# A minibinder against RWD domain-containing protein 2B

The binder covered a patch of RWD domain-containing protein 2B from *Auxenochlorella protothecoides* formed mainly by the end of one helix, the largely hydrophobic loop after it, and the beginning of another helix. All structures and outcomes described here were computed predictions, untested by experiment.

Target sequence: MCCRLFWFHHIKSLTKRKVIVQEAKNLEVYPLRIGGFSKPGFPGVIVAEGSLAALEGYTATLRALRWSAMAVRGEEAGGLTRRLPLPLREVAGEGMGELASLCRGAGVEALFLSALKLPTV

Starting binder, 67 residues: MEFYDNSGKRWTAKQVVEYLFRYVERELKKRGIGEKQLERNLRKARKILESFSDEELFLAFQEVLSQ

In silico complex, binder last:
Amino acid sequence: MCCRLFWFHHIKSLTKRKVIVQEAKNLEVYPLRIGGFSKPGFPGVIVAEGSLAALEGYTATLRALRWSAMAVRGEEAGGLTRRLPLPLREVAGEGMGELASLCRGAGVEALFLSALKLPTV
Amino acid sequence: MEFYDNSGKRWTAKQVVEYLFRYVERELKKRGIGEKQLERNLRKARKILESFSDEELFLAFQEVLSQ
């Protein structure tokens, strides 16, 4: 399992928000599953987990959309244990605090903080 | 890398990819999606499975066999 963090200047388009979630749902079958969280707004952030090959396919789908700015800011090679919920889902709020709390609970806080260049506590 | 099923039969990487693809096909067909959407999903699934490393193929093969 690998975990990848995507940063976007913003995620506001309803169509793009739907693609982010629907792409994970379309191939929600082992071993193609993509789990994680999407935070819309400014900035937009996606934390995705899956096999490296599935993540490359997911990344390619996201890159094919038009963005003001998009970057893969962090990646973590994991063990065999899945840590993020299936399928990838959009968080309820647009606040970074909720996403940070979810990442902490899932055990990917170090990736979240380093990829977004946030101070550790 | 060598791949073995539960009976000890040896499989090539190509055979494992095809086995995994057929497993994925069966699972996706259970969802009752339209033929065009199924075809698009299956093309994407095959491309992804064909890009798996030997280690990814090994782990996926063993997991699917255990089901």

In the starting model, binder helix 1 lay against target Val29 and Leu32, helix 2 ran from target Asn26 towards Ala53 and Ala54, and helix 3 covered target Tyr30 and Pro31. Each variant carried substitutions in the binder and was built from, and compared with, the best design up to that point, termed the baseline.

## Helix 1 and its neighbours along the target loop

The first variant, p.Tyr19Phe, altered a helix 1 residue with no stable target contact. With it in place, the binder was predicted to outbind the baseline, and the substitution was carried forward. Phe19 made no stable contact either, and binder Asn41 lost its packing against target Leu27, so the contacts did not explain the gain.

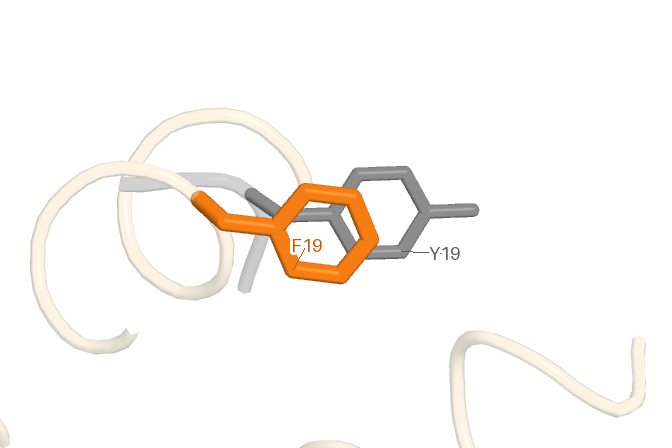
The p.Tyr19Phe site, with the old side chain gray and the new one orange; target residues, blue in other close-ups, are too distant to appear. Throughout, dashed lines are the polar contacts of just the one model drawn; the discussion ignores those that don't recur across predictions.

In p.Leu28Tyr + p.Arg31Gln + p.Lys44Asn + p.Leu59Phe, the original residues respectively touched target Val29, hydrogen-bonded to the target backbone at Lys25 and Glu28, formed a salt bridge with target Glu23, and grazed target Tyr30 and Leu80. Relative to the baseline, this made a far poorer predicted binder. Tyr28 added a hydrogen bond to the backbone of target Asn26 and Phe59 rested against target Leu80, but Gln31 and Asn44 lost their predecessors' polar links, as did the unchanged Asn41. These losses probably outweighed the gains.

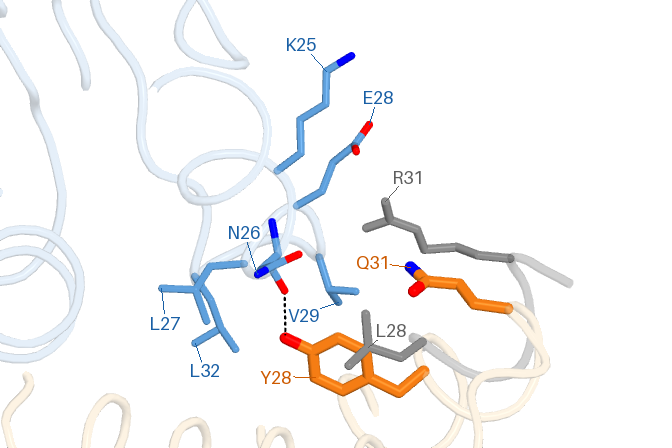
Substitutions p.Leu28Tyr + p.Arg31Gln beside target Lys25 to Val29 and Leu32.

Variant p.Val24Tyr + p.Asn41Leu + p.Ser51Lys + p.Phe52Met replaced a valine against target Val29 and Leu32, an asparagine bonded to target Asn26, a serine brushing target Ala53, and a phenylalanine covering target Pro31, Leu32 and Ala53. Predicted binding dropped steeply. The binder could not be placed reliably; crowding by Tyr24 was one possible cause among several.

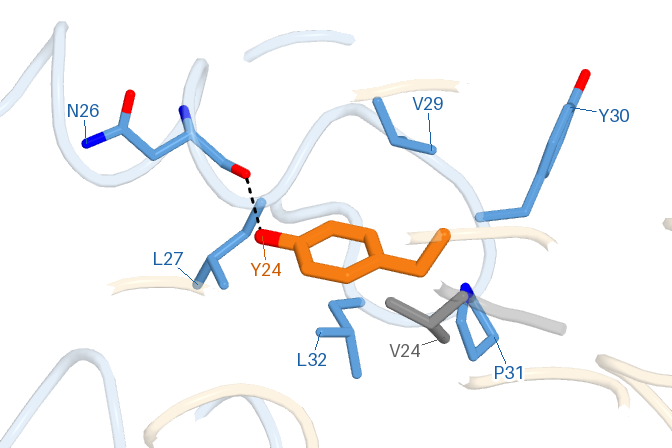
Substitution p.Val24Tyr near target Val29, Tyr30, Pro31 and Leu32.

In p.Tyr23Gly + p.Leu49Ile, the tyrosine had grazed target Tyr30 and the leucine had rested on target Pro31 and Leu32. With both substitutions in place, the modelled binder fell far short of the baseline. No dependable binding mode emerged. Glycine may have loosened helix 1, or isoleucine may have fitted the target loop poorly.

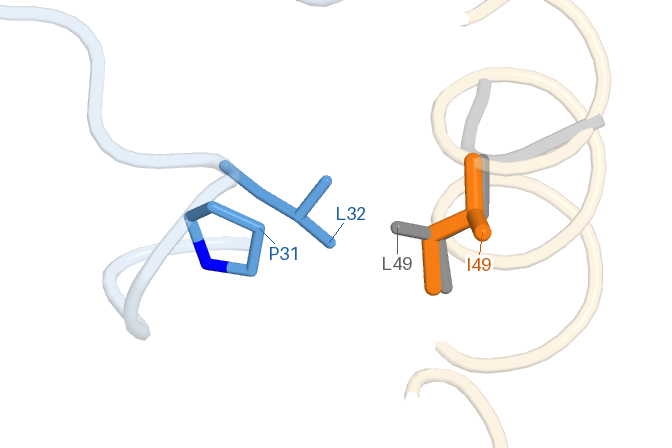
Substitution p.Leu49Ile, overlaid on the baseline pose, with target Pro31 and Leu32.

The single substitution p.Leu28Ile reshaped a helix 1 side chain lying against target Val29. It made the design a much poorer predicted binder than the baseline. Ile28 still met target Val29, so the contacts offered no explanation, although branching close to the backbone may have suited this helical site less well.

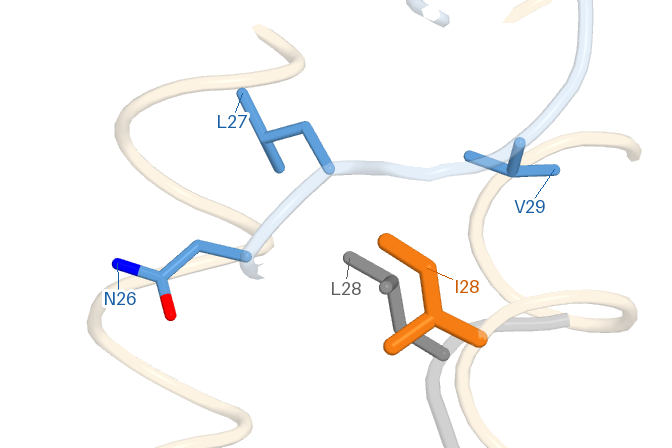
Substitution p.Leu28Ile with target Asn26, Leu27 and Val29.

## Backbone hydrogen bonds and the packing between them

Variant p.Arg31Leu + p.Glu56Lys changed two residues that hydrogen-bonded to the target backbone, the arginine at Lys25 and Glu28 and the glutamate at Leu52 and Ala53. Computed binding fell sharply, and the binder's position became uncertain. Arginine suits the exposed carbonyls where a helix ends, and glutamate the free amides where one begins; neither replacement seemed able to take over that role.

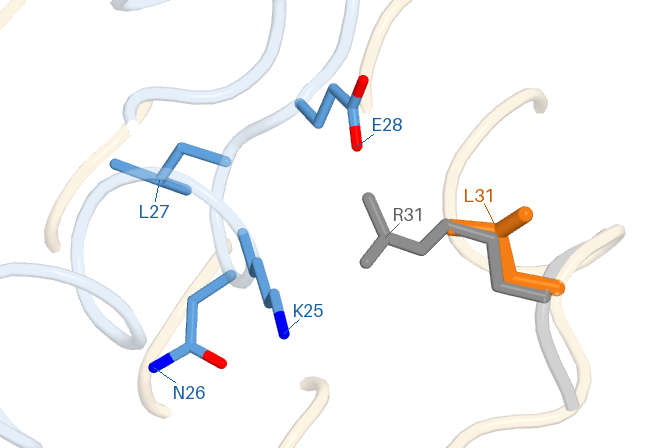
Substitution p.Arg31Leu, overlaid on the baseline pose, with target Lys25 to Glu28.

In p.Leu49Val + p.Glu63Ser, the helix 2 leucine had contacted target Pro31 and Leu32, and the helix 3 glutamate target Tyr30. With this pair, the binder was predicted to underperform the baseline by a wide margin. Ser63 gained a hydrogen bond to target Tyr30, but Val49 hardly reached target Leu32, which binder Phe52 also released. Thinner hydrophobic packing was the likelier cause.

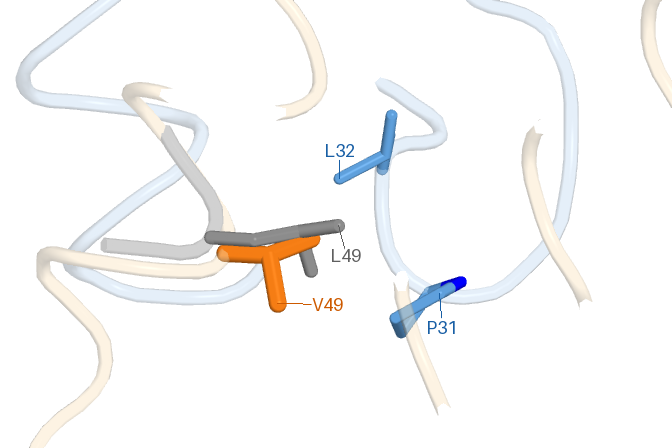
Substitution p.Leu49Val beside target Pro31 and Leu32.

Variant p.Tyr23Met + p.Leu28Tyr altered helix 1 where it brushed target Tyr30 and lay against target Val29. Relative to the baseline, it was modelled as a far poorer binder. Its placement was too uncertain to assign contacts. Tyr28 had now appeared in two unfavourable variants, though never alone.

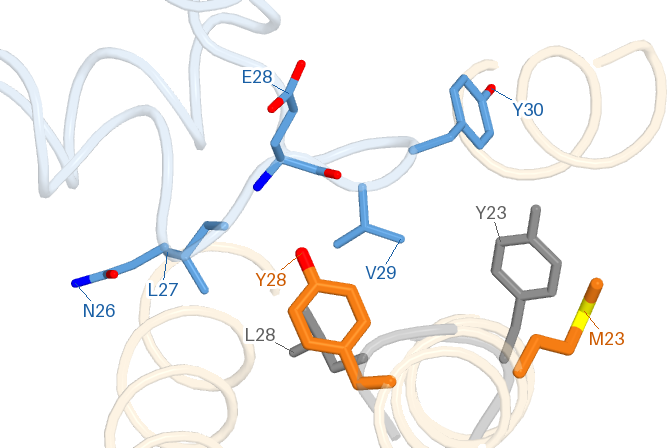
Substitutions p.Tyr23Met + p.Leu28Tyr, overlaid on the baseline pose, with target Asn26 to Tyr30.

In p.Glu27Tyr + p.Arg31Ser, the glutamate had leaned on target Val29 and the arginine had bonded to the target backbone. Predicted binding dropped heavily, leaving no well-defined complex. Serine was probably too short to reach the same carbonyls, although the tyrosine could also have contributed.

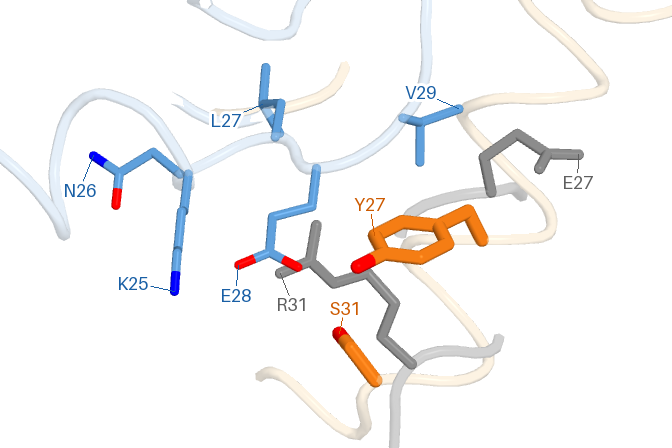
Substitutions p.Glu27Tyr + p.Arg31Ser near target Lys25 to Val29.

## Helix 2 and the adjoining loop

Variant p.Arg31Asp + p.Asn41Tyr + p.Lys44Ser + p.Ala45Thr replaced three polar partners of target Glu23, Lys25, Asn26 and Glu28, plus an alanine grazing target Leu27 and Leu32. With these in place, the binder was computed to lag far behind the baseline. No reliable arrangement was found, plausibly because several polar links were removed together and aspartate cannot donate hydrogen bonds to carbonyls.

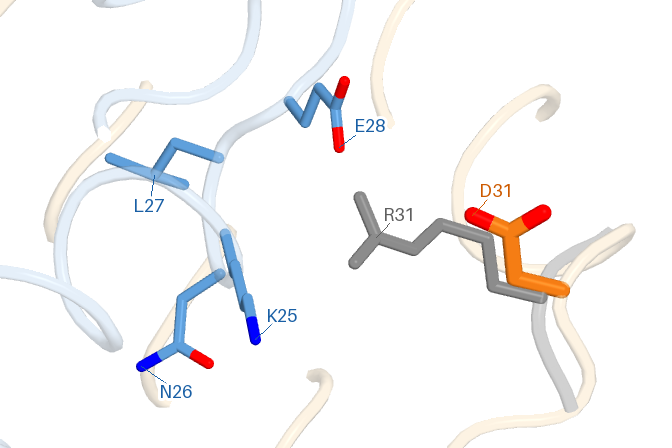
Substitution p.Arg31Asp, overlaid on the baseline pose, with target Lys25 to Glu28.

On its own, p.Ala45Ser added a hydroxyl where helix 2 lightly touched target Leu27 and Leu32. This made a much weaker predicted binder than the baseline, with no settled position on the target. A polar group beside two leucines may have been costly to bury, or serine may have weakened the helix.

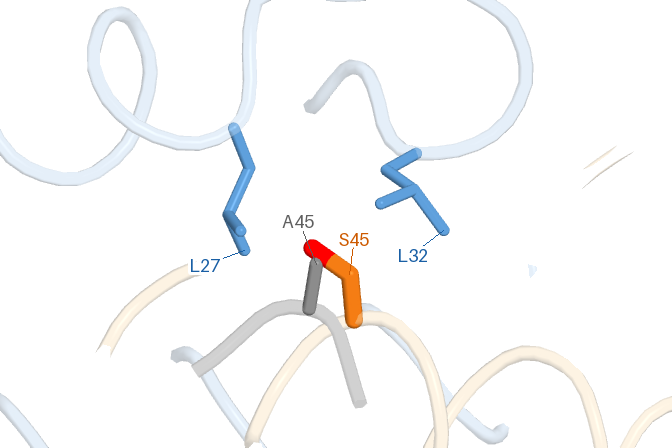
Substitution p.Ala45Ser with target Leu27 and Leu32.

In p.Gln37Glu + p.Asn41Leu + p.Phe52Met + p.Leu59Tyr, the glutamine had grazed target Asn26 and the asparagine had bonded to its backbone. The phenylalanine had covered target Pro31, Leu32 and Ala53, and the leucine had brushed target Tyr30 and Leu80. Modelled binding fell steeply. Glu37 lay near the like charge of target Glu23, Leu41 lacked the hydrogen bond, and Met52 missed target Leu32. Together these changes apparently outweighed new contacts, including a salt bridge from binder Arg40 to target Glu23.

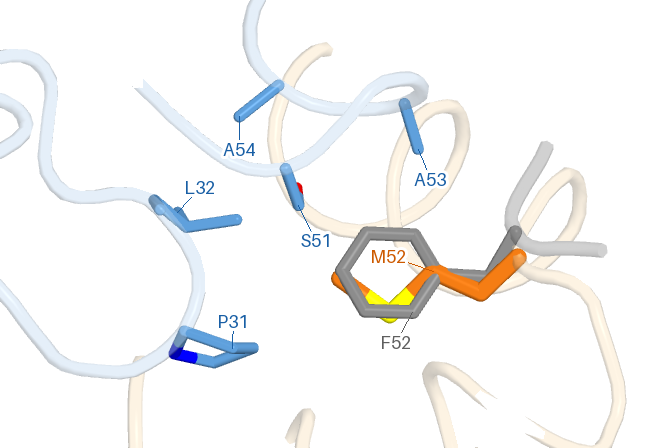
Substitution p.Phe52Met among target Pro31, Leu32, Ser51, Ala53 and Ala54.

Variant p.Arg31Gln + p.Lys44Ile + p.Phe52Tyr + p.Glu63Tyr changed the backbone-binding arginine, the lysine paired with target Glu23, the ring over target Pro31, and the glutamate against target Tyr30. With these substitutions, the binder was expected to underperform the baseline greatly. It could not be positioned with confidence, and no single cause could be separated out.

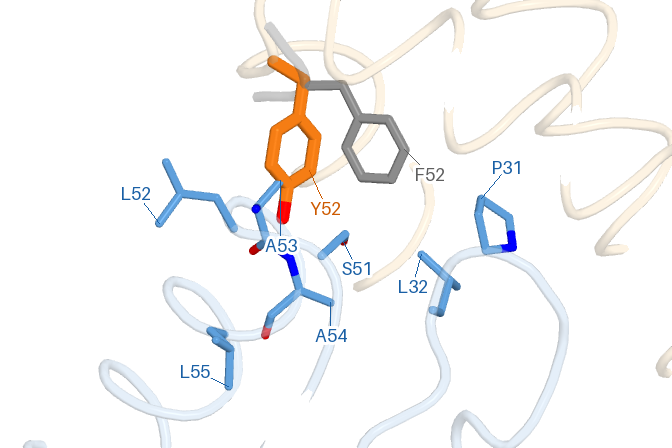
Substitution p.Phe52Tyr, overlaid on the baseline pose, with target Pro31, Leu32 and Ser51 to Leu55.

Taken alone, p.Phe52Tyr added a hydroxyl to the loop residue covering target Pro31, Leu32 and Ala53. Relative to the baseline, it gave a far poorer predicted binder, again without a dependable placement. The site seemed to lack room or a partner for the hydroxyl, which could have sufficed to explain the preceding result.

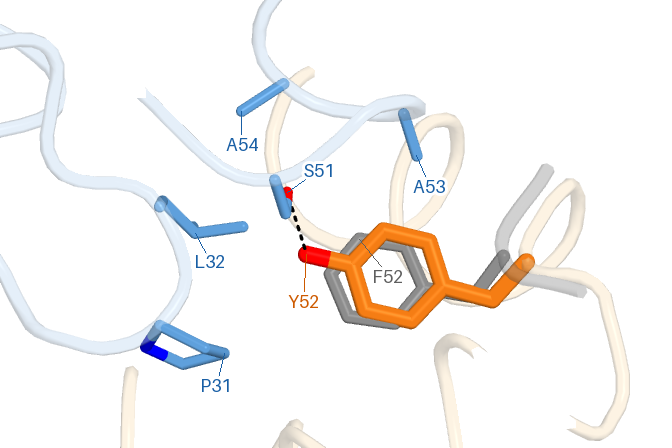
Substitution p.Phe52Tyr near target Pro31, Leu32, Ser51, Ala53 and Ala54.

## Contacts around target Val29 and Ala53

In p.Glu27Leu + p.Glu56Leu, the first glutamate had touched target Val29 and the second had bonded to the backbone of target Leu52 and Ala53. Predicted binding dropped sharply, and the complex was poorly defined. The inability of Leu56 to accept hydrogen bonds was a plausible reason, though it was not tested separately.

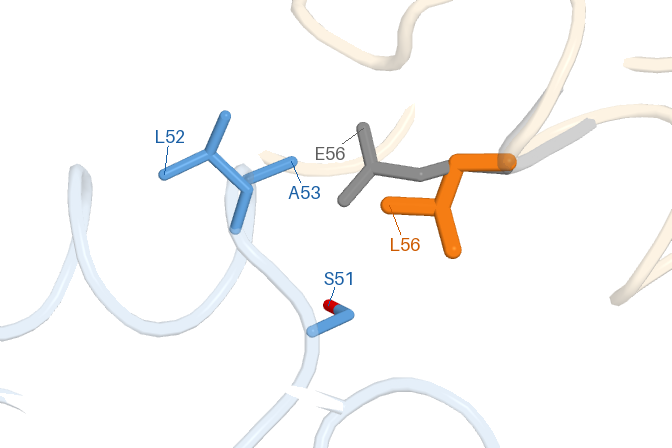
Substitution p.Glu56Leu, overlaid on the baseline pose, with target Ser51 to Ala53.

Variant p.Arg10Lys + p.Ser51Asn changed a loop arginine without lasting target contact and a helix 2 serine that grazed target Ala53. With both in place, the binder was predicted to outbind the baseline, and it became the new baseline. Lys10 had no lasting contact either and Asn51 likewise only brushed target Ala53, leaving the gain unexplained.

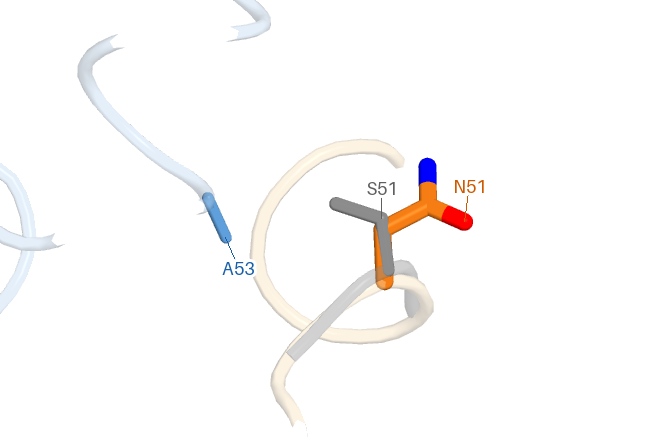
Substitution p.Ser51Asn beside target Ala53.

In p.Tyr4Phe + p.Glu25Lys + p.Leu28Phe + p.Leu59Glu, the first two residues had no stable target contact, while the leucines rested on target Val29 and Leu80, respectively. Relative to the baseline, the set made a better predicted binder and was kept. Phe28 spanned target Leu27, Val29 and Leu32, Glu59 only skimmed target Tyr30 and Leu80, and Phe4 and Lys25 stayed off the interface. Binder Phe52 exchanged target Leu32 for Ser51. Broader nonpolar packing by Phe28 was a plausible contributor, but no variant isolated it.

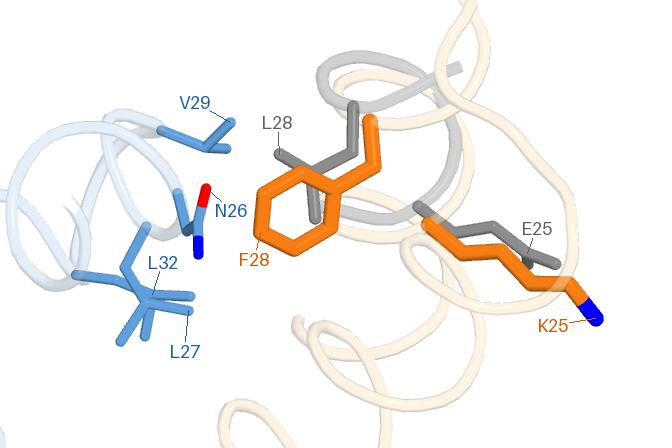
Substitutions p.Glu25Lys + p.Leu28Phe with target Asn26, Leu27, Val29 and Leu32.

Variant p.Ile48Tyr + p.Glu56Thr replaced an isoleucine seated against target Leu32, Ala53 and Ala54 and a glutamate bonded to the backbone of target Leu52. Computed binding fell far below the baseline, with no trustworthy placement. Tyrosine may have been too bulky, or threonine too short to reach the backbone.

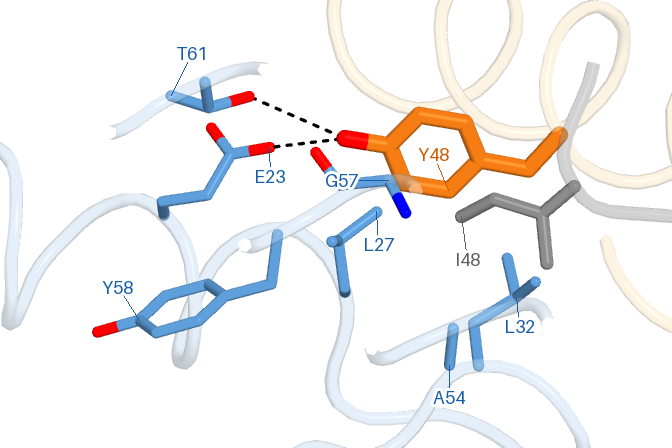
Substitution p.Ile48Tyr near target Leu27, Leu32, Ala54, Gly57 and Tyr58.

## What the predictions favoured

The best design was p.Tyr4Phe + p.Arg10Lys + p.Tyr19Phe + p.Glu25Lys + p.Leu28Phe + p.Ser51Asn + p.Leu59Glu. Its interface was modelled with confidence, and it was predicted to bind far better than the starting design.

Final binder: MEFFDNSGKKWTAKQVVEFLFRYVKREFKKRGIGEKQLERNLRKARKILENFSDEELFEAFQEVLSQ

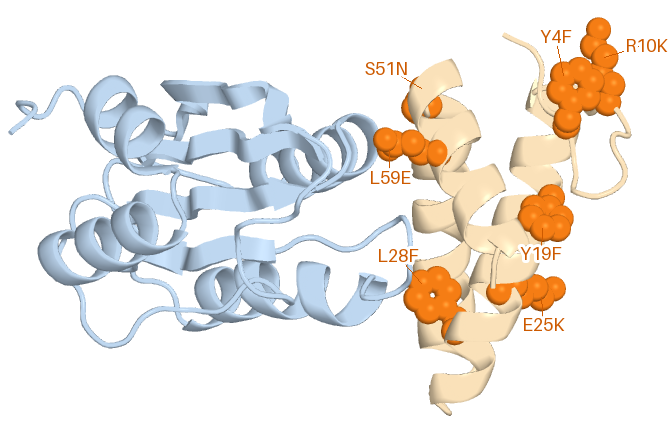
The final complex, with the target pale blue, the binder pale orange, and side chains differing from the start as orange spheres.

The predictions favoured a closely fitted nonpolar centre. Binder Val24 and Phe28 covered target Val29 and Leu32, while binder Ile48, Leu49 and Phe52 together covered target Pro31, Leu32 and Ala53. Binder Tyr23, Ala60, Glu63 and Val64 lay against target Tyr30.

Around that centre, the favoured designs kept polar side chains matched to the target's helices: binder Arg31 and Asn41 for the backbone around target Asn26, binder Lys44 for the charge of target Glu23, and binder Glu56 for the backbone of target Leu52. Every variant replacing one of these fared far worse, although each carried other substitutions too.

The clearest changes to avoid, each unfavourable alone in the predictions, were isoleucine at binder position 28 and an added hydroxyl on binder Ala45 or Phe52. Combined substitutions argued less directly against shortening binder Leu49, placing tyrosine at binder position 24 or 48, and bringing an acidic side chain near target Glu23.